Side-chain swaps in a minibinder against a bacterial DUF4442 domain-containing protein

The binder covers an exposed strand edge on a bacterial DUF4442 domain-containing protein, along with the hydrophobic sheet face beside it and the loops around its rim. Nothing here is measured: every structure and every outcome is computed.

Target sequence: MGADVAGGYMAMHKANQRGKSVSLAFKSVRGEFHKRPEAAVHFHCVEGEKIDRMLDETARTGERVNQEVHIIATCPTLHGDEPMAEFWLTLSLKIVK

Starting binder, 80 residues: GEIKVKIFMKKEGNDYTITAKTDDFSPKVLGLIAAAAAILIVAGADYAEVEIKFPDPDKAKVRVEIDGKTWVEFELDEDQ

Modelled complex:
């Protein structure tokens, strides 16, 4: 079953694409496991626009933004596009000047 | 134990793909790598080294290093 996150502040160094620091925390993590991958695993985020909008929103308002993002794990060499596992992560982001 | 994983991010339009080189395919490890993948997406980084430690069977400590510097450390408790 999925793991739960105790949540916490994590220090971000200067590698921010927007030229600003980001405070990131996980409020929750949930997973569903369908099949064991036995070769290289690819993790796909199909909600890149949501993450970009989260960053834009916190940059504009200065307030913390919380949203759930979905990540799918595949094993392309053995199983193509078939989902091996799926994860739902509640990200909490705040731009720190 | 201790697990070290190298992860690589590629952006194609709005689709982010993270490739993980790991010998551990357990659900717990995959979930921790997924969390690290989200961190790379937020940071806009295309490479990181991830160190996972299990001080207890129900706890994992994860360190994400980008450019040789610790970017993020977090803990997960496997608790319902």
């Amino acid at each position: 079953m999925g793991a739960d996150v105790a949540g916490g502040y994590m220090a971000m160094h200067k590698a921010n694409q927007r030229g600003k620091s980001v405070s990131l925390a996980f409020k929750s993590v949930r997973g569903e496991f369908h099949k064991r991958p036995e070769a290289a695993v690819h993790f796909h985020c199909v909600e890149g626009e949501k993450i970009d909008r989260m960053l834009d929103e916190t940059a504009r308002t200065g307030e913390r933004v919380n949203q759930e993002v979905h990540i799918i794990a595949t094993c392309p060499t053995l199983h193509g596009d078939e989902p091996m596992a799926e994860f739902w992560l509640t990200l909490s982001l705040k731009i720190v000047k | 134990g201790e697990i070290k994983v190298k992860i690589f991010m590629k952006k194609e339009g709005n689709d982010y793909t993270i490739t993980a080189k790991t010998d551990d395919f357990s659900p717990k490890v995959l979930g921790l790598i997924a969390a690290a993948a989200a961190i790379l997406i937020v940071a806009g980084a295309d490479y990181a080294e991830v160190e996972i430690k299990f001080p207890d069977p129900d706890k994992a400590k994860v360190r994400v290093e980008i450019d040789g510097k610790t970017w993020v450390e977090f803990e997960l408790d496997e608790d319902q």

The binder's second strand pairs its backbone at Y16, I18 and A20 with target C45, F43 and V41, while its helix lies across target L24, F26, F33, F43 and F87. Each round alters the best design so far, the parent, and is compared with it. Swaps are always in the binder.

Round 1 combines T19S, P27M and A34G, and underperforms in silico by a wide margin. Methionine at the start of the helix reaches beyond target F33, but S19 largely lets go of target H42, and G34 gives up alanine's fit against target F43 and F87. Glycine may also loosen the helix, though no single swap can be blamed.

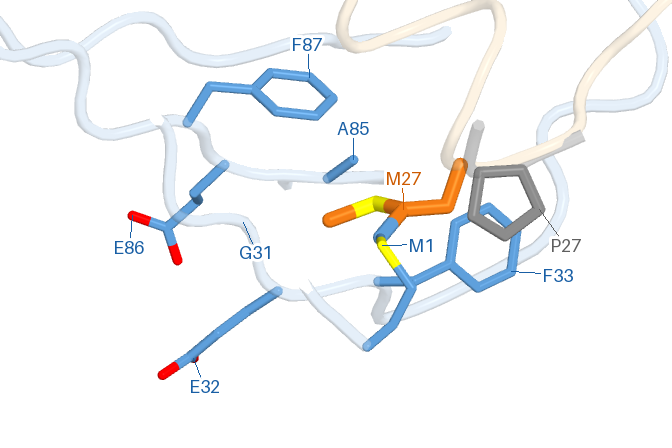
P27M beside target M1, G31, E32 and F33, with the old side chain gray, the new one orange and target residues blue. Here and below, any dashes link polar atoms that lie close in one sampled model; a bond that most other predictions lack is treated as absent in the text.

Round 2 tries Y16L, A20L and I41V, which together badly underperform the parent in silico. In the parent, Y16 and A20 bracket the strand pairing and helix residue I41 meets target C45 and I51. The variant cannot be placed reliably on the target, so the cause stays open.

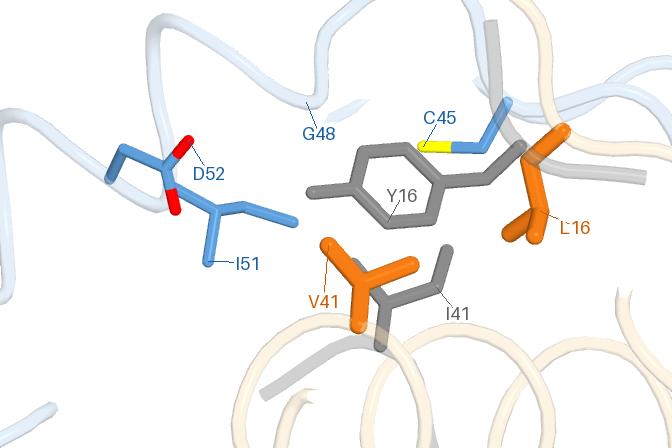
Y16L and I41V with target C45, G48, I51 and D52.

Round 3 makes one swap, F74W, and performs on a par with the parent. The larger ring on the fifth strand keeps target M10 and trades target F26 for M12, apparently an even exchange. F74 stays.

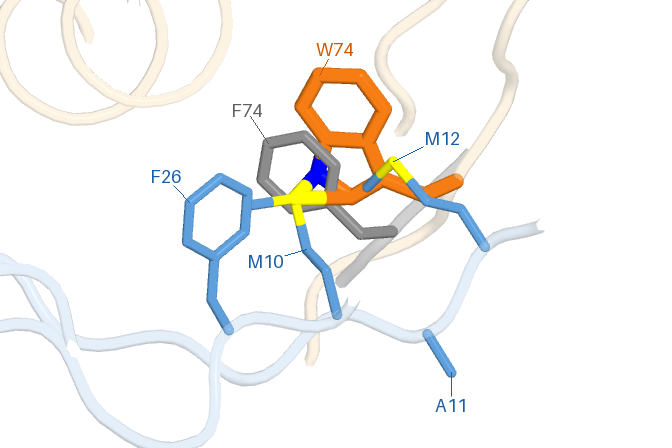
F74W near target M10, A11, M12 and F26.

In round 4, Y16V, T17A and D77H underperform in silico. V16 loses the backbone hydrogen bond to target C45, and A17 lacks the hydroxyl that bonds to target H44. Position 77 only grazes the target's N-terminal stretch either way. A loosened strand pairing is the likeliest explanation, and the starting design remains the parent.

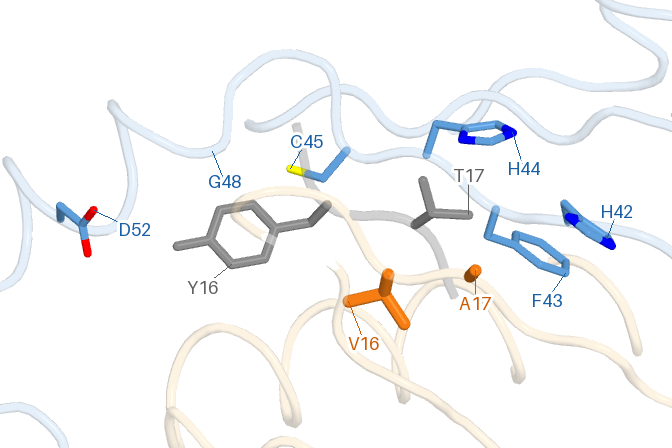
Y16V and T17A along target H42, F43, H44 and C45.

Round 5 brings K11R, F25Y and P27D, and the variant outperforms its parent in silico. On the first strand, R11 forms a salt bridge with target D52, where lysine had no lasting partner. Loop residue Y25 keeps a ring against target P37, E38, A39 and V41 and adds a hydrogen bond to the backbone of target A39. D27 rests on target F33, as proline did. The new polar links plausibly help, though their shares are unknown. All three swaps carry forward.

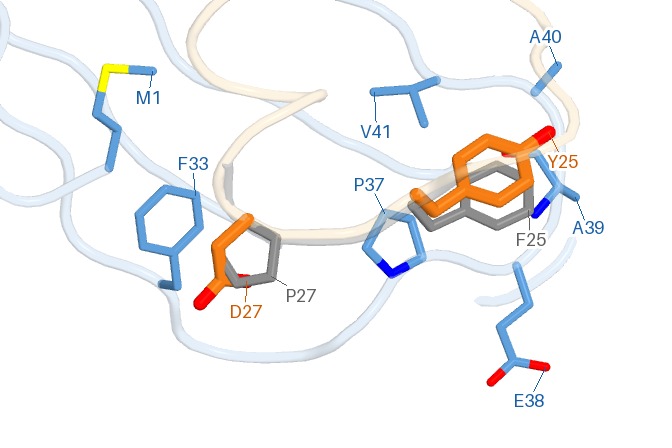
F25Y and P27D with target F33, P37, E38, A39 and V41.

Round 6, with R11Y, K28R and E73T, underperforms severely in silico. Tyrosine cannot keep the salt bridge to target D52, while K28 and E73 have little target contact to lose. That casts suspicion on position 11, but there is no trustworthy docked arrangement to check.

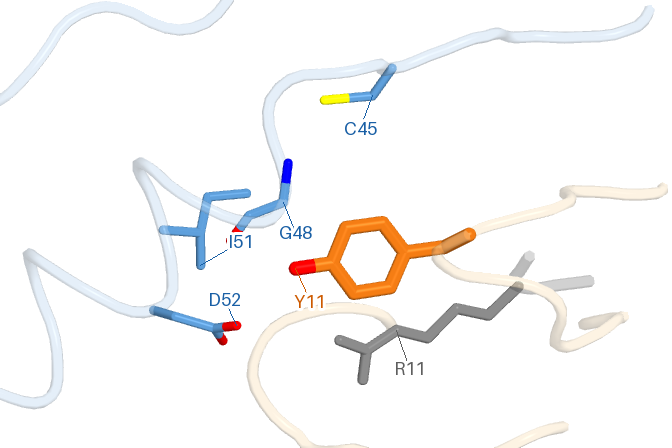
R11Y, laid onto the parent's pose, near target C45, G48, I51 and D52.

Round 7 tests G31T alone, and it outperforms the parent in silico. Glycine in the helix only brushes target F87, whereas threonine sits against the ring. The gain belongs to this swap, probably because a small side chain fills a gap, and perhaps because the helix becomes less flexible. T31 joins the parent.

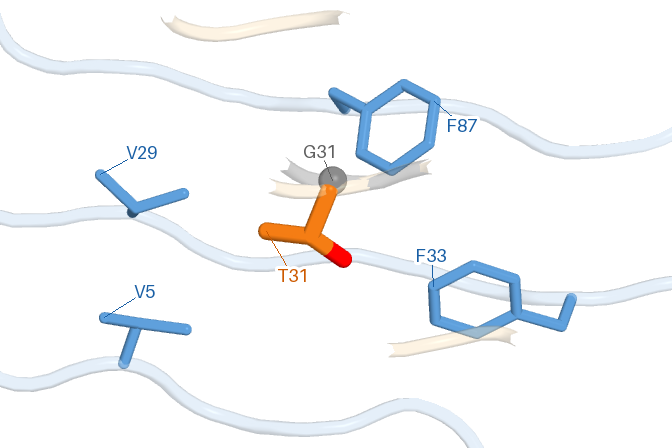
G31T among target V5, V29, F33 and F87.

Round 8 introduces Y25I, D27L and A34E and heavily underperforms in silico. No dependable complex emerges. Isoleucine removes the ring and hydroxyl that suit the target loop around A39, leucine replaces the aspartate by target F33, and glutamate would push a charge against target F43 and F87. Burying that charge looks costly, but its effect is not isolated.

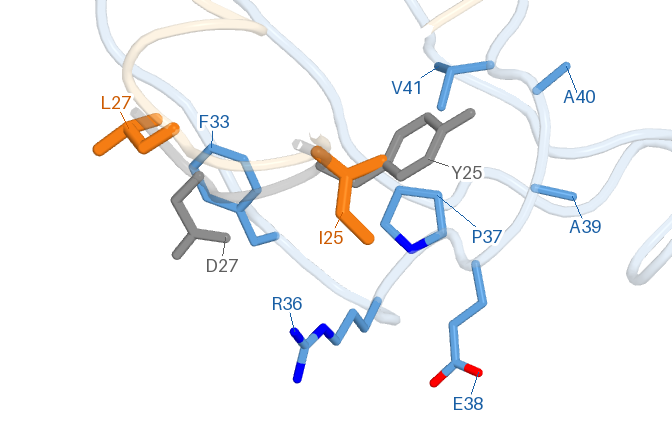
Y25I and D27L beside target F33, R36, P37 and A39.

Round 9 is V72N, which roughly matches the parent. Valine on the fifth strand leans on target M10, while asparagine merely skims target L24. The lost contact seems to matter little, and V72 stays.

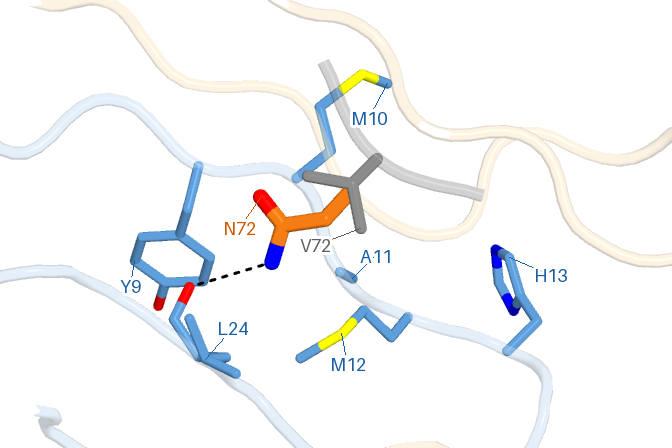
V72N with target Y9, M10, A11 and L24.

With T22P, A38M and D79P, round 10 outperforms the parent in silico. Alanine at helix position 38 meets only target F26; methionine keeps that contact and extends to target I51, V69, I71 and L91. A flexible, nonpolar chain suits this hydrophobic hollow and is the likeliest source of the gain, although the loop prolines, neither in steady contact with the target, could help by stiffening the binder. Elsewhere, Y25 gains contact with target R36, and N14 loses some around target V46 to G48. All three swaps are kept.

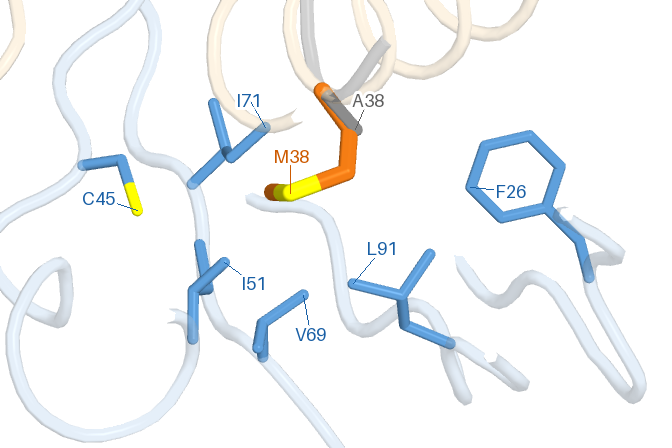
A38M among target F26, I51, V69, I71 and L91.

Round 11 applies K21P, A35Q and V72N, and the result underperforms in silico. P21 slips away from target A40, and Y25 comes off target R36, P37 and E38, suggesting a reshaped binder loop. Q35 puts a polar amide by target F26 and V29. A new hydrogen bond from N72 to the backbone of target Y9 and a salt bridge from D24 to target R36 evidently do not compensate.

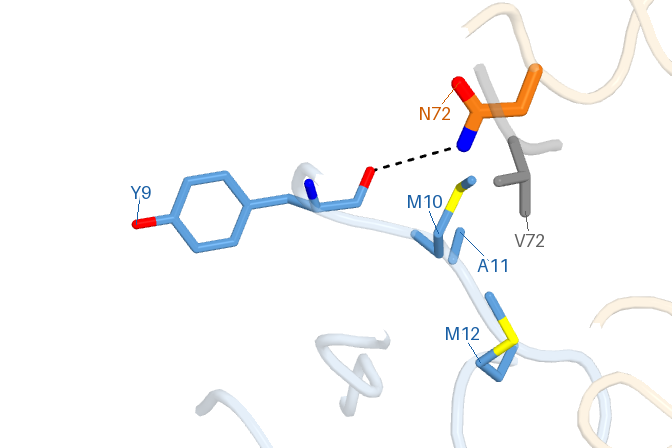
V72N alongside target Y9, M10, A11 and M12.

In round 12, D15H, I18L and W71Y come out about level with the parent. H15 adds a hydrogen bond to target H44 as T17 loses its own. L18 preserves the backbone pairing with target F43, and position 71 stays at the fringe. Gains and losses may cancel, and nothing is carried forward.

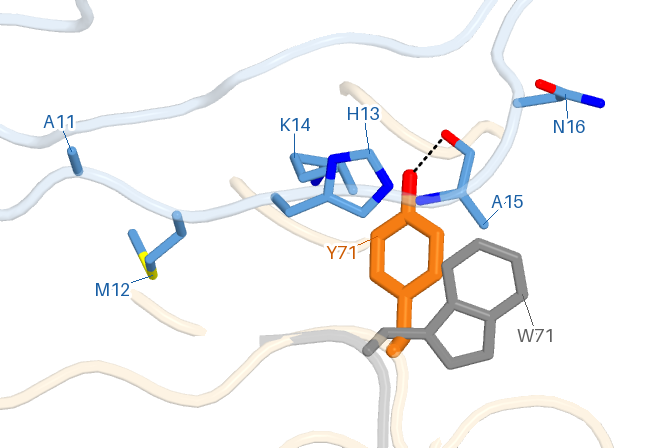
W71Y near target A11, M12, H13 and K14.

Round 13, the single swap L30F, underperforms in silico. Leucine in the helix touches target P37, and phenylalanine adds target F33, V41, A85 and F87. The added contacts do not explain the drop. The ring may crowd the seam beside the paired strands, where T17 loses its hydrogen bond to target H44.

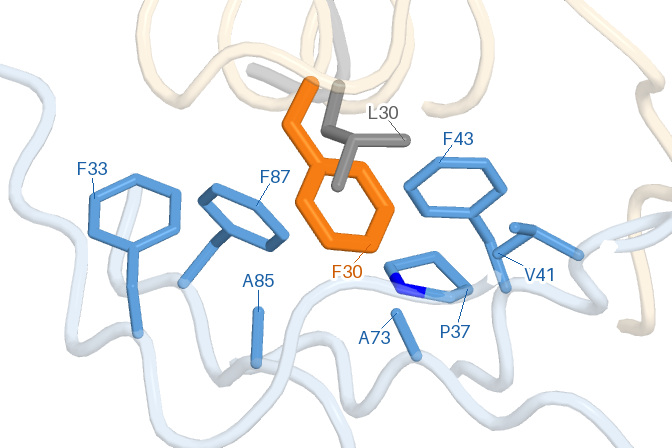
L30F among target F33, P37, V41, A85 and F87.

Round 14 groups D27F, W71A and E78M, with essentially no change in standing. F27 spreads over target M1, G31, E32, F33 and F87 but forfeits the salt bridge that D27 makes with target R36 in this parent. Y25 also loses target R36, M78 reaches target M1, and A71 remains peripheral. Nonpolar contact may be offsetting lost polar contact. The parent is unchanged.

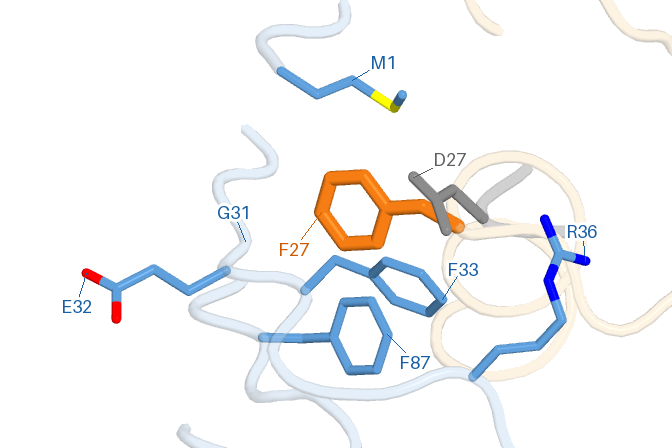
D27F with target M1, G31, E32, F33, R36 and F87.

Round 15 swaps in K21Y, L30Y and D77Y and underperforms sharply in silico. Y21 still meets target A40, and Y77 hardly reaches the target. Y30 keeps target P37 and adds target V41, while Y25 loses its seat on target R36, P37 and E38. This fits the crowding inferred for L30F, though the other swaps may contribute.

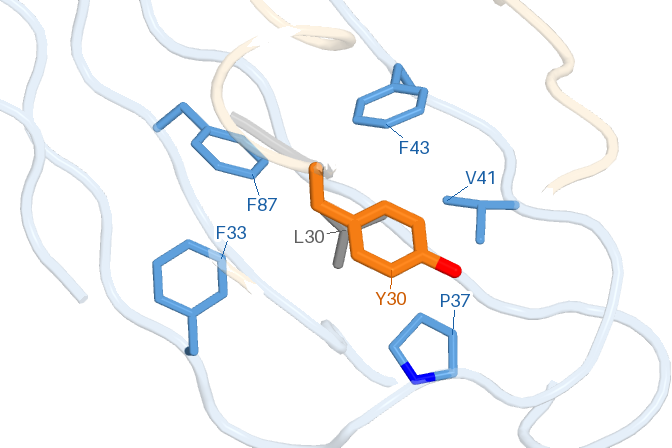
L30Y beside target F33, P37, V41, F43 and F87.

Round 16 tests W71V, which does about as well as the parent. Both side chains only skirt the target loop around M10, so the large ring appears dispensable. The swap is not kept.

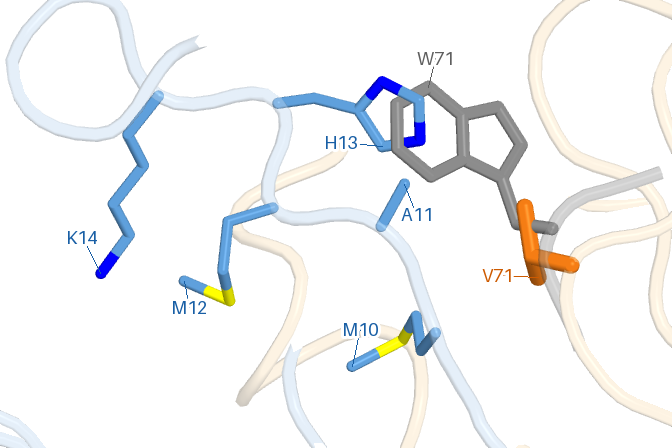
W71V near target M10, A11, M12, H13 and K14.

The best design overall comes from round 10. It carries K11R, T22P, F25Y, P27D, G31T, A38M and D79P, has a confidently predicted interface, and far outperforms the start in silico.

Final binder: GEIKVKIFMKREGNDYTITAKPDDYSDKVLTLIAAAAMILIVAGADYAEVEIKFPDPDKAKVRVEIDGKTWVEFELDEPQ

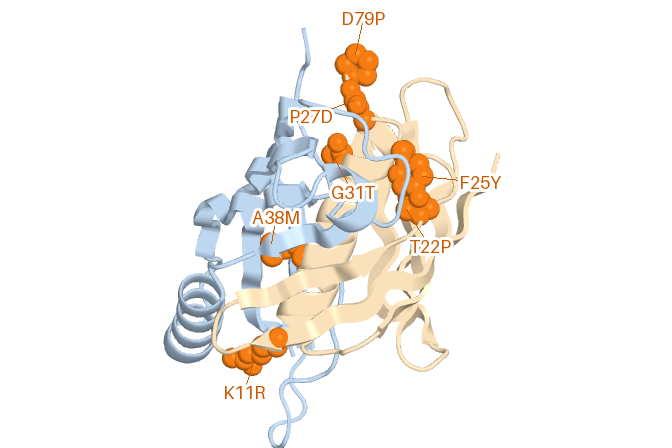
The whole final complex, with the target pale blue, the binder pale orange and side chains that differ from the start as orange spheres.

Against this target, the predictions favor a binder strand paired with target V41 to C45, keeping Y16, T17, T19 and a small A20. On the helix, they favor side chains sized to the available space: threonine at 31 against target F87, the one gain traced to a single swap, and probably a long nonpolar chain at 38 reaching target I51, V69, I71 and L91. Leucine at 30 and alanines at 34 and 35 complete that patch. At the rim, the favored set is tyrosine at 25 on the target loop from R36 to A39, aspartate at 27 near target R36, and arginine at 11, although its salt bridge to target D52 is not among the final design's main contacts.

The predictions disfavor an aromatic ring at binder position 30, even when it touches more of the target. With less certainty, since those swaps come in groups, they also argue against glycine or a charge at 34, trimming the pairing strand's side chains, and dislodging Y25. Binder positions 71, 72 and 74 appear indifferent to the single swaps tried.